The target is bL17, a protein of the large subunit of the bacterial ribosome. Its binding site lies across several β-strands and neighbouring helices and loops, where a hydrophobic patch sits among many positively charged side chains.

Target sequence: MRKRRKTVKLQRDAAHRRSLLANLTCSLIEHGRIRTTLAKAKALRPVAERMVTLGKRGDLHARRQAVAFLRQKDVVKALFEDIAPAAAERVGGYCRIIKLGARQSDSAPMALIEWVDAPVTAEATEVAEVVEA

The binder is a nanobody that starts from this sequence: QVQLQESGGGLVQPGGSLRLSCAASGRTFSTELWSWFRQAPGKEREFVAVAAGPGGSTFYADSVQGRFTVSRDDAKNTVYLQMNSLKPEDTAVYYCAIDLDPTGDDDPYYWGQGTQVTVSS

Structure prediction before any mutation:
Amino acid sequence: MRKRRKTVKLQRDAAHRRSLLANLTCSLIEHGRIRTTLAKAKALRPVAERMVTLGKRGDLHARRQAVAFLRQKDVVKALFEDIAPAAAERVGGYCRIIKLGARQSDSAPMALIEWVDAPVTAEATEVAEVVEA
Amino acid sequence: QVQLQESGGGLVQPGGSLRLSCAASGRTFSTELWSWFRQAPGKEREFVAVAAGPGGSTFYADSVQGRFTVSRDDAKNTVYLQMNSLKPEDTAVYYCAIDLDPTGDDDPYYWGQGTQVTVSS
């Protein structure tokens, strides 16, 4: 498979992927941890970490970039006020992926993704499955 | 040289309890993922529980949720698995593992040798 052929296909898939990743990132910010497929967790990790980098900058430009991607102002507020400050002393590696093995019903490789420095008040003891569009 | 040593396995009746321990030596693991896996005869190894890094967050396989509790004592470089309300289907070799790779690309790097848990009358 050559990369150039992926570029043409990815343009339509990129809009769906961006929407999926934005929604997953919002869920991660809201819940502190989410359970999803390993493939989605791996795709989510760099995007989620980019959002934390924006939150650590803290300026208006960074906030506008976060709003442009996440589209949910209450989620952006939580990112900037709760998630990013908890990671203030960390440089990169803001979330981690925990492999859970294959789901017995359909053998899909599952994973948990969560913030490394989640606040102790991260009472997201519930693992929410993200609704797939 | 890093070594993981499980202990606490044994024979127990249905409904009983066991507490497994896994002590690490050779290095301190305070920020890494400490996981328990198990493998029943003729089956693939499956995830049981994880005690993630700082803050003590935990997660459990659906089959053990509410019956098992994982904890860690970073001062003793040890992870524990309290297993309550044991069932015959919990019979397996239980393995302690440490995952050094938070990206999810690699399997856990360090594995213990396993401890047998048998639940039967």

Residues are numbered sequentially along each chain, not by an antibody scheme. All structures and outcomes here are computed rather than measured, and real binding may differ.

In the starting complex, binder Leu33, Phe47, Val50 and Phe59 cover the patch formed by target Ile98, Leu100 and Leu112. Binder Asp62, Asp105 and Asp107 form salt bridges with target Arg35, Lys42 and Lys99, respectively.

The first mutant carries Asp99Leu in the binder's CDR3 loop. With it in place, predicted binding is far weaker than for the starting design. Asp99 has no stable contact with the target, yet the mutant cannot be positioned reliably. The contacts do not explain this, though the aspartate may support the loop's shape.

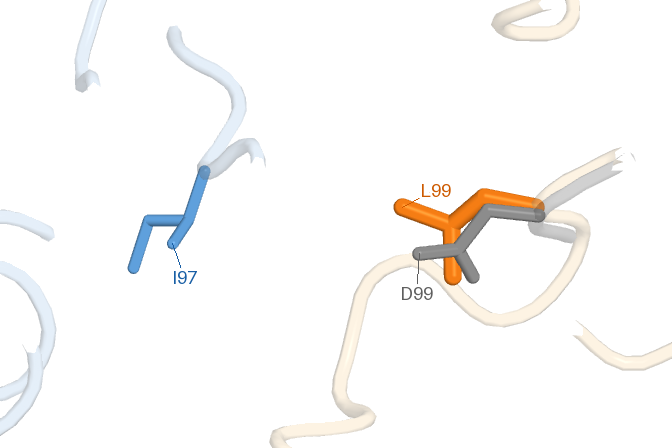
Asp99Leu overlaid on the earlier pose near target Ile97, with the old side chain gray, the new one orange and target residues blue. Throughout, dashed lines are the polar contacts of just the one model drawn; the discussion ignores those that don't recur across predictions.

The binder bearing Ala52Ser, in CDR2, is predicted to engage the target about as tightly as the starting design. Alanine only grazes target Arg96 and Glu114, while serine hydrogen-bonds to Arg96. The bond may merely repay the cost of stripping water from the hydroxyl, and alanine stays.

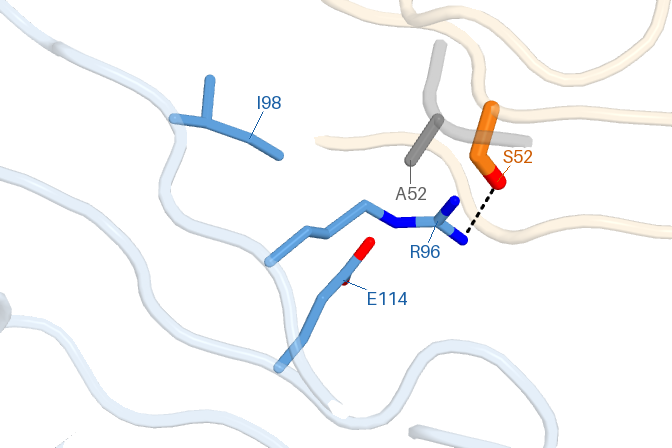
Ala52Ser with target Arg96, Ile98 and Glu114.

For Asp105Thr, in CDR3, computed binding is lower. Aspartate forms a salt bridge with target Lys42, which neutral threonine cannot replace, and the mutant has no dependable placement. The charge pair probably helps anchor the loop.

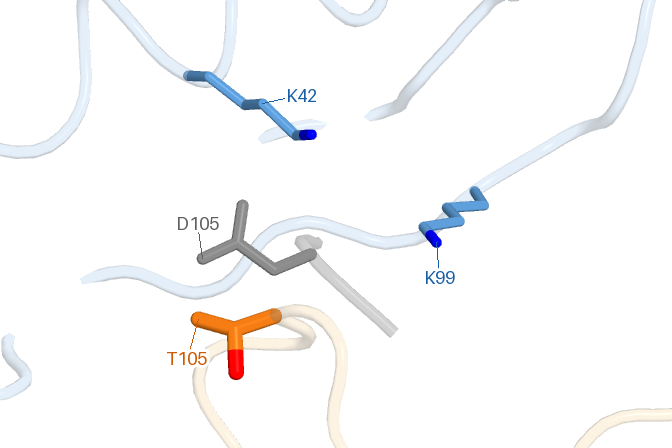
Asp105Thr overlaid on the earlier pose, with target Lys42 and Lys99.

If you make Gly53Arg in CDR2, expected binding drops sharply. Glycine lies just within reach of target Arg96, whereas with arginine no convincing complex emerges. Repulsion between the two positive side chains is a plausible cause.

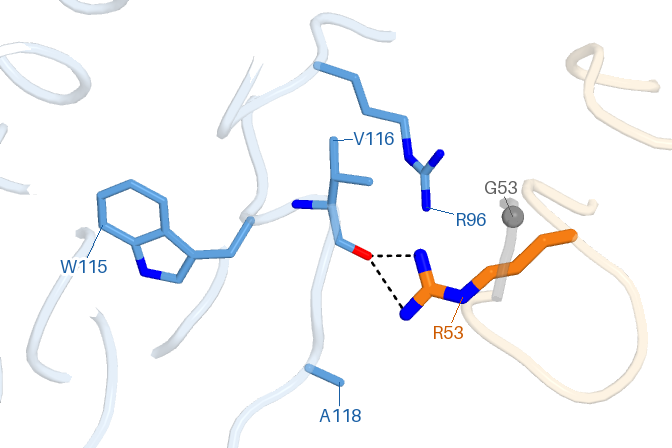
Gly53Arg with target Arg96, Trp115, Val116 and Ala118.

Relative to the starting design, Gly53Tyr gives a better predicted binder. Tyrosine, like glycine, only brushes target Arg96, but neighbouring binder Pro54 gains a backbone hydrogen bond to that arginine and rests against target Val116. Binder Leu33 meanwhile loses its contact with Arg96. The position evidently has room for a large uncharged residue, which may help by settling the loop. This mutant becomes the best design so far.

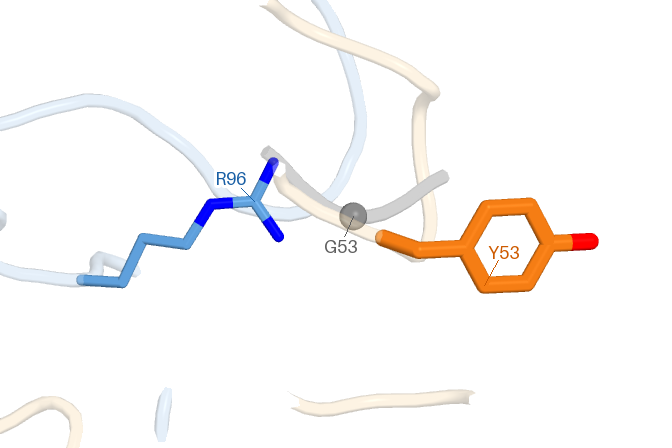
Gly53Tyr beside target Arg96.

With Asp99Leu added to this new design, modelled binding is far weaker. Again the aspartate has no lasting partner on the target, and again the leucine mutant lacks a reliable placement. The change in CDR2 does not rescue it.

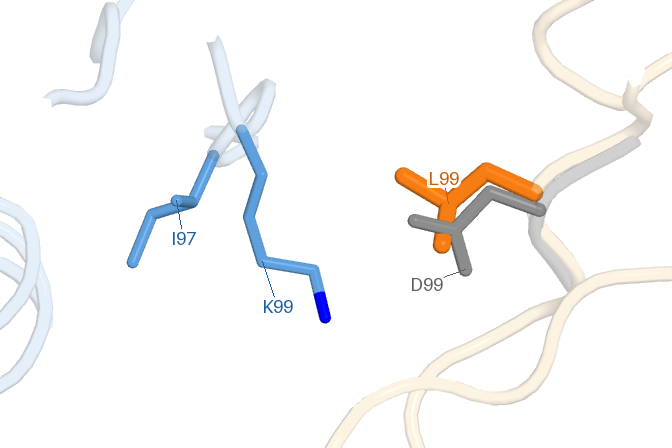
Binder Asp99Leu overlaid on the earlier pose, with target Ile97 and Lys99.

The binder bearing Pro54Leu is expected to engage the target less tightly than the best design so far. Proline supplies the backbone hydrogen bond to target Arg96 and packs against target Val116, while leucine loses the bond and only skims the valine. The rigid proline ring probably holds CDR2 in a shape that suits both contacts.

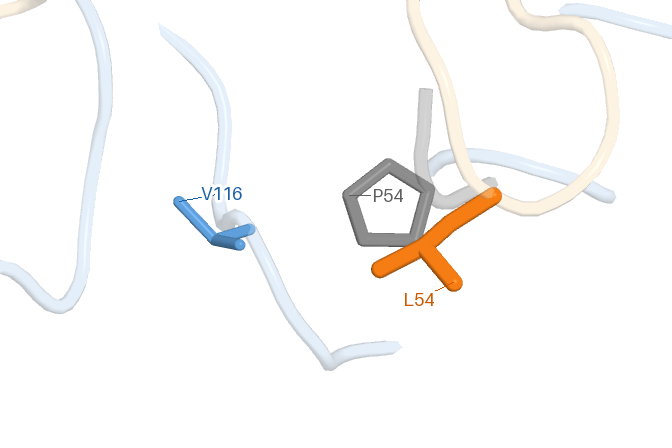
Pro54Leu near target Val116, with the old binder overlaid on the new pose.

For Phe59Val, in CDR2, predicted binding is essentially steady. In the best design so far, the ring lies against target Arg35, Leu100 and Leu112. Valine keeps only Leu112, while binder Ala52 gains packing against target Arg96. The lost contacts seem to cost little, but without an improvement the mutation is not kept.

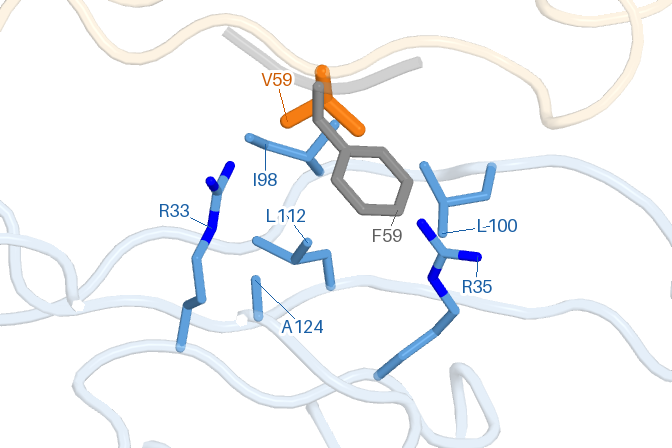
Phe59Val among target residues including Arg35, Leu100 and Leu112.

If you shorten the same side chain further with Phe59Ala, computed binding again stays about level. Alanine makes only glancing contact with target Arg33 and Leu112. Phenylalanine remains, but together these mutants suggest that a residue can look well packed and still contribute little.

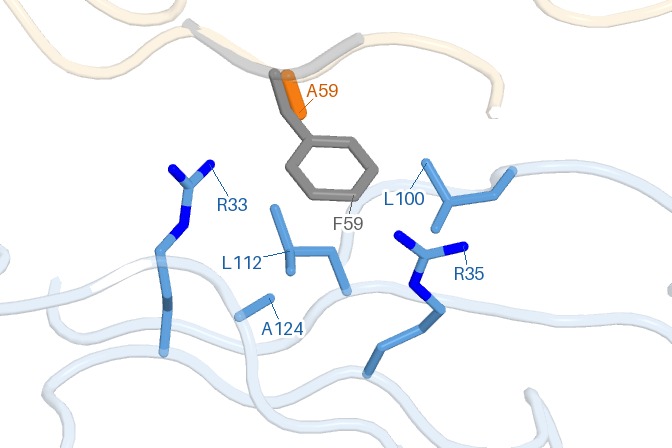
Phe59Ala among target residues including Arg33, Leu100 and Leu112.

Relative to the best design so far, Ala52Gln makes a far poorer predicted binder. Alanine sits lightly against target Arg96 and Glu114, and with glutamine the binder finds no well-defined position. Since serine is tolerated in the starting design, the longer side chain may simply lack room.

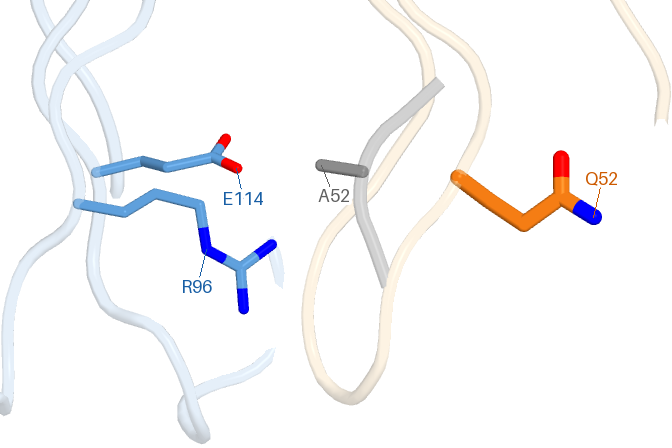
Ala52Gln with target Arg96 and Glu114.

With Tyr109Gln in CDR3, predicted binding is stronger than for the best design so far. Neither residue makes a persistent contact with the target. The gains appear in CDR2, where binder Ala52 now packs against target Arg96 and binder Ser57 hydrogen-bonds to it. The effect is presumably indirect, perhaps a shift in how the loops sit. The mutation is carried forward alongside Gly53Tyr.

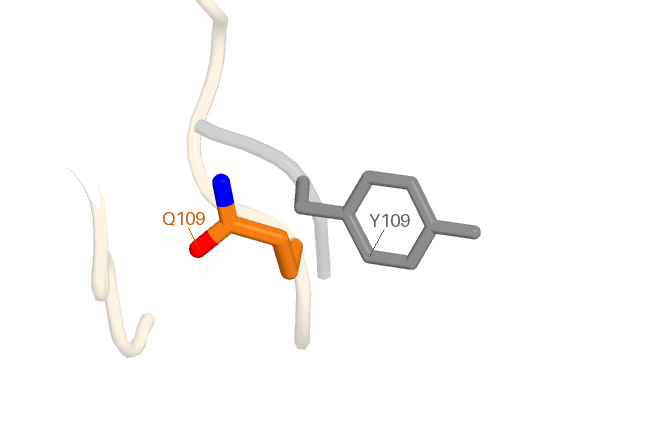
Tyr109Gln, with no target residue close enough to be drawn.

The binder bearing Gly55Arg, in CDR2, is modelled to hold the target less tightly than this double mutant does. Glycine scarcely reaches target Glu123, while arginine packs against target Asp117 and hydrogen-bonds to its backbone. Binder Gly104 also gains a backbone bond to target Lys99. However, binder Ala52, Pro54 and Ser57 all lose their hold on target Arg96, which appears to outweigh the gains.

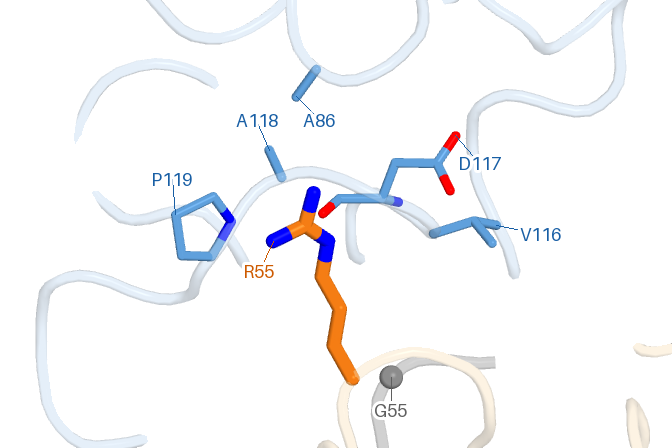
Gly55Arg with target Ala86 and the stretch from Val116 to Pro119.

For Thr103Gly, in CDR3, expected binding is much lower. Threonine rests against target Arg45, whereas glycine makes backbone hydrogen bonds to target Arg45 and Ile97, and the next two binder residues gain backbone bonds to target Lys99. In exchange, the binder loses the backbone pairing of Pro102 with Ile97, the salt bridge from Asp107 to Lys99, and the bond from Ser57 to target Arg96. Flexible glycine may let the loop rearrange at the expense of more valuable contacts.

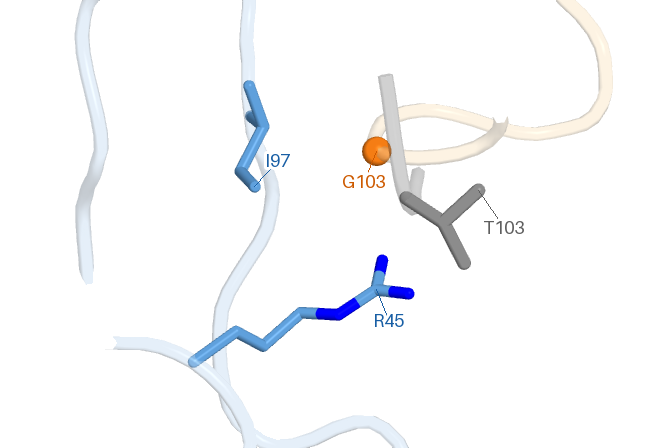
Thr103Gly with target Arg45 and Ile97.

If you make Asp99Leu in the double mutant, predicted binding falls steeply. As before, no regular target contact is removed, yet the complex becomes uncertain. The same result in three backgrounds strengthens the inference that this aspartate has a structural role within the binder.

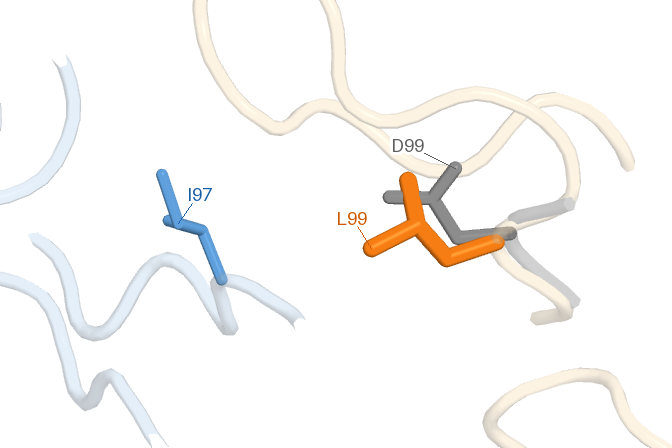
Asp99Leu overlaid on the earlier pose beside target Ile97.

Relative to the best design so far, Ser57Arg gives a roughly equivalent predicted binder. This CDR2 serine hydrogen-bonds to target Arg96 and Glu114. Arginine forms a salt bridge with Glu114, bonds to the backbone of target Trp115, Val116 and Ala118, and leans on target Val120, but it also brings positive charge close to Arg96. Attraction and repulsion may cancel, and serine is retained.

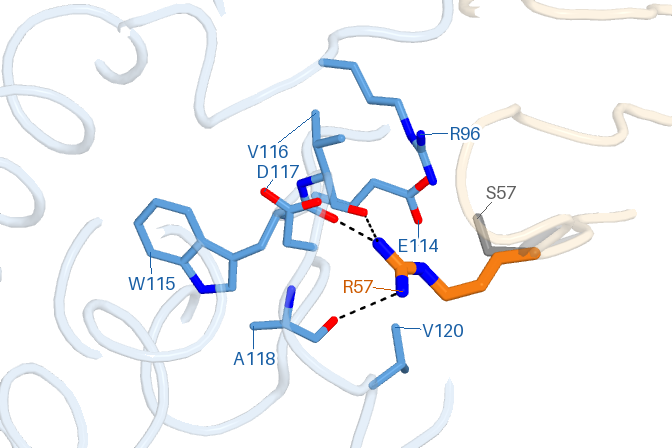
Ser57Arg with target Arg96, Glu114 through Ala118, and Val120.

With Ala52Ser in the double mutant, computed binding is weaker. Here alanine packs against target Arg96, and serine instead hydrogen-bonds to target Glu114. Binder Leu33 and Tyr53 gain packing against Arg96, but binder Pro54 and Ser57 lose their bonds to it, and Pro54 no longer rests on target Val116. A mutation that is neutral in the starting design now carries a cost, probably because there is a closer fit to disturb.

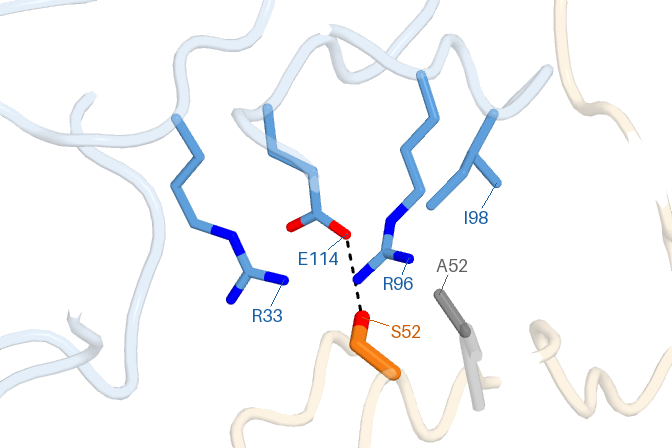
Ala52Ser with target Arg33, Arg96, Ile98 and Glu114.

The binder bearing Leu33Pro, in CDR1, is predicted to engage the target far less tightly than the best design so far. Proline keeps leucine's contact with target Ile98 and adds one with target Arg96, while binder Ser57 and Gly104 gain bonds to target Arg33 and Lys99, respectively. Yet binder Ala52, Pro54 and Ser57 lose their contacts with Arg96. Proline restricts the backbone and lacks an amide hydrogen, so it may distort the support for CDR2.

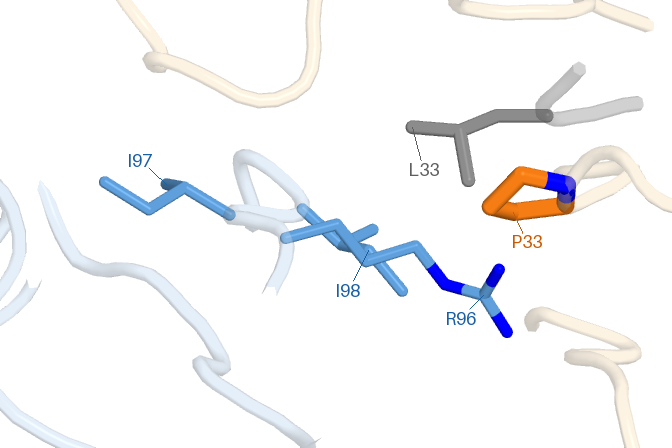
Leu33Pro with target Arg96, Ile97 and Ile98.

The best design overall therefore combines Gly53Tyr and Tyr109Gln. It is predicted to bind far better than the starting nanobody, with moderate confidence in the modelled interface.

Final sequence: QVQLQESGGGLVQPGGSLRLSCAASGRTFSTELWSWFRQAPGKEREFVAVAAYPGGSTFYADSVQGRFTVSRDDAKNTVYLQMNSLKPEDTAVYYCAIDLDPTGDDDPQYWGQGTQVTVSS

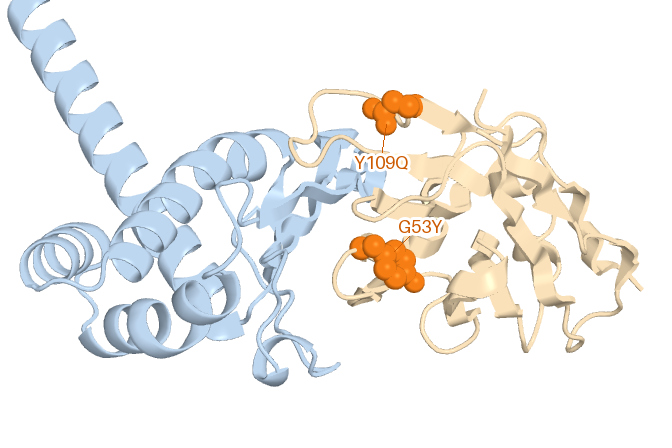
The final complex, with the target pale blue, the binder pale orange and the side chains introduced by Gly53Tyr and Tyr109Gln as orange spheres.

For this target, the predictions favour a CDR2 fitted closely around target Arg96. On the binder, that means a small alanine at 52, tyrosine at 53, rigid proline at 54 and a hydrogen-bonding residue at 57, with glutamine at 109 apparently helping indirectly. Hydrophobic binder residues at 33, 47 and 50 cover target Ile98 and Leu100, while position 59 accepts smaller side chains. In CDR3, Pro102 pairs with the backbone of target Ile97 and Thr103 rests on target Arg45. Binder aspartates at 62, 105 and 107 answer the target's positive charges, although only 105 is tested by mutation.

The predictions disfavour arginine at binder positions 53 and 55, a long side chain at 52, proline at 33, glycine at 103 and leucine in place of Pro54 or Asp99. They also suggest judging each new contact by what it displaces, especially around target Arg96.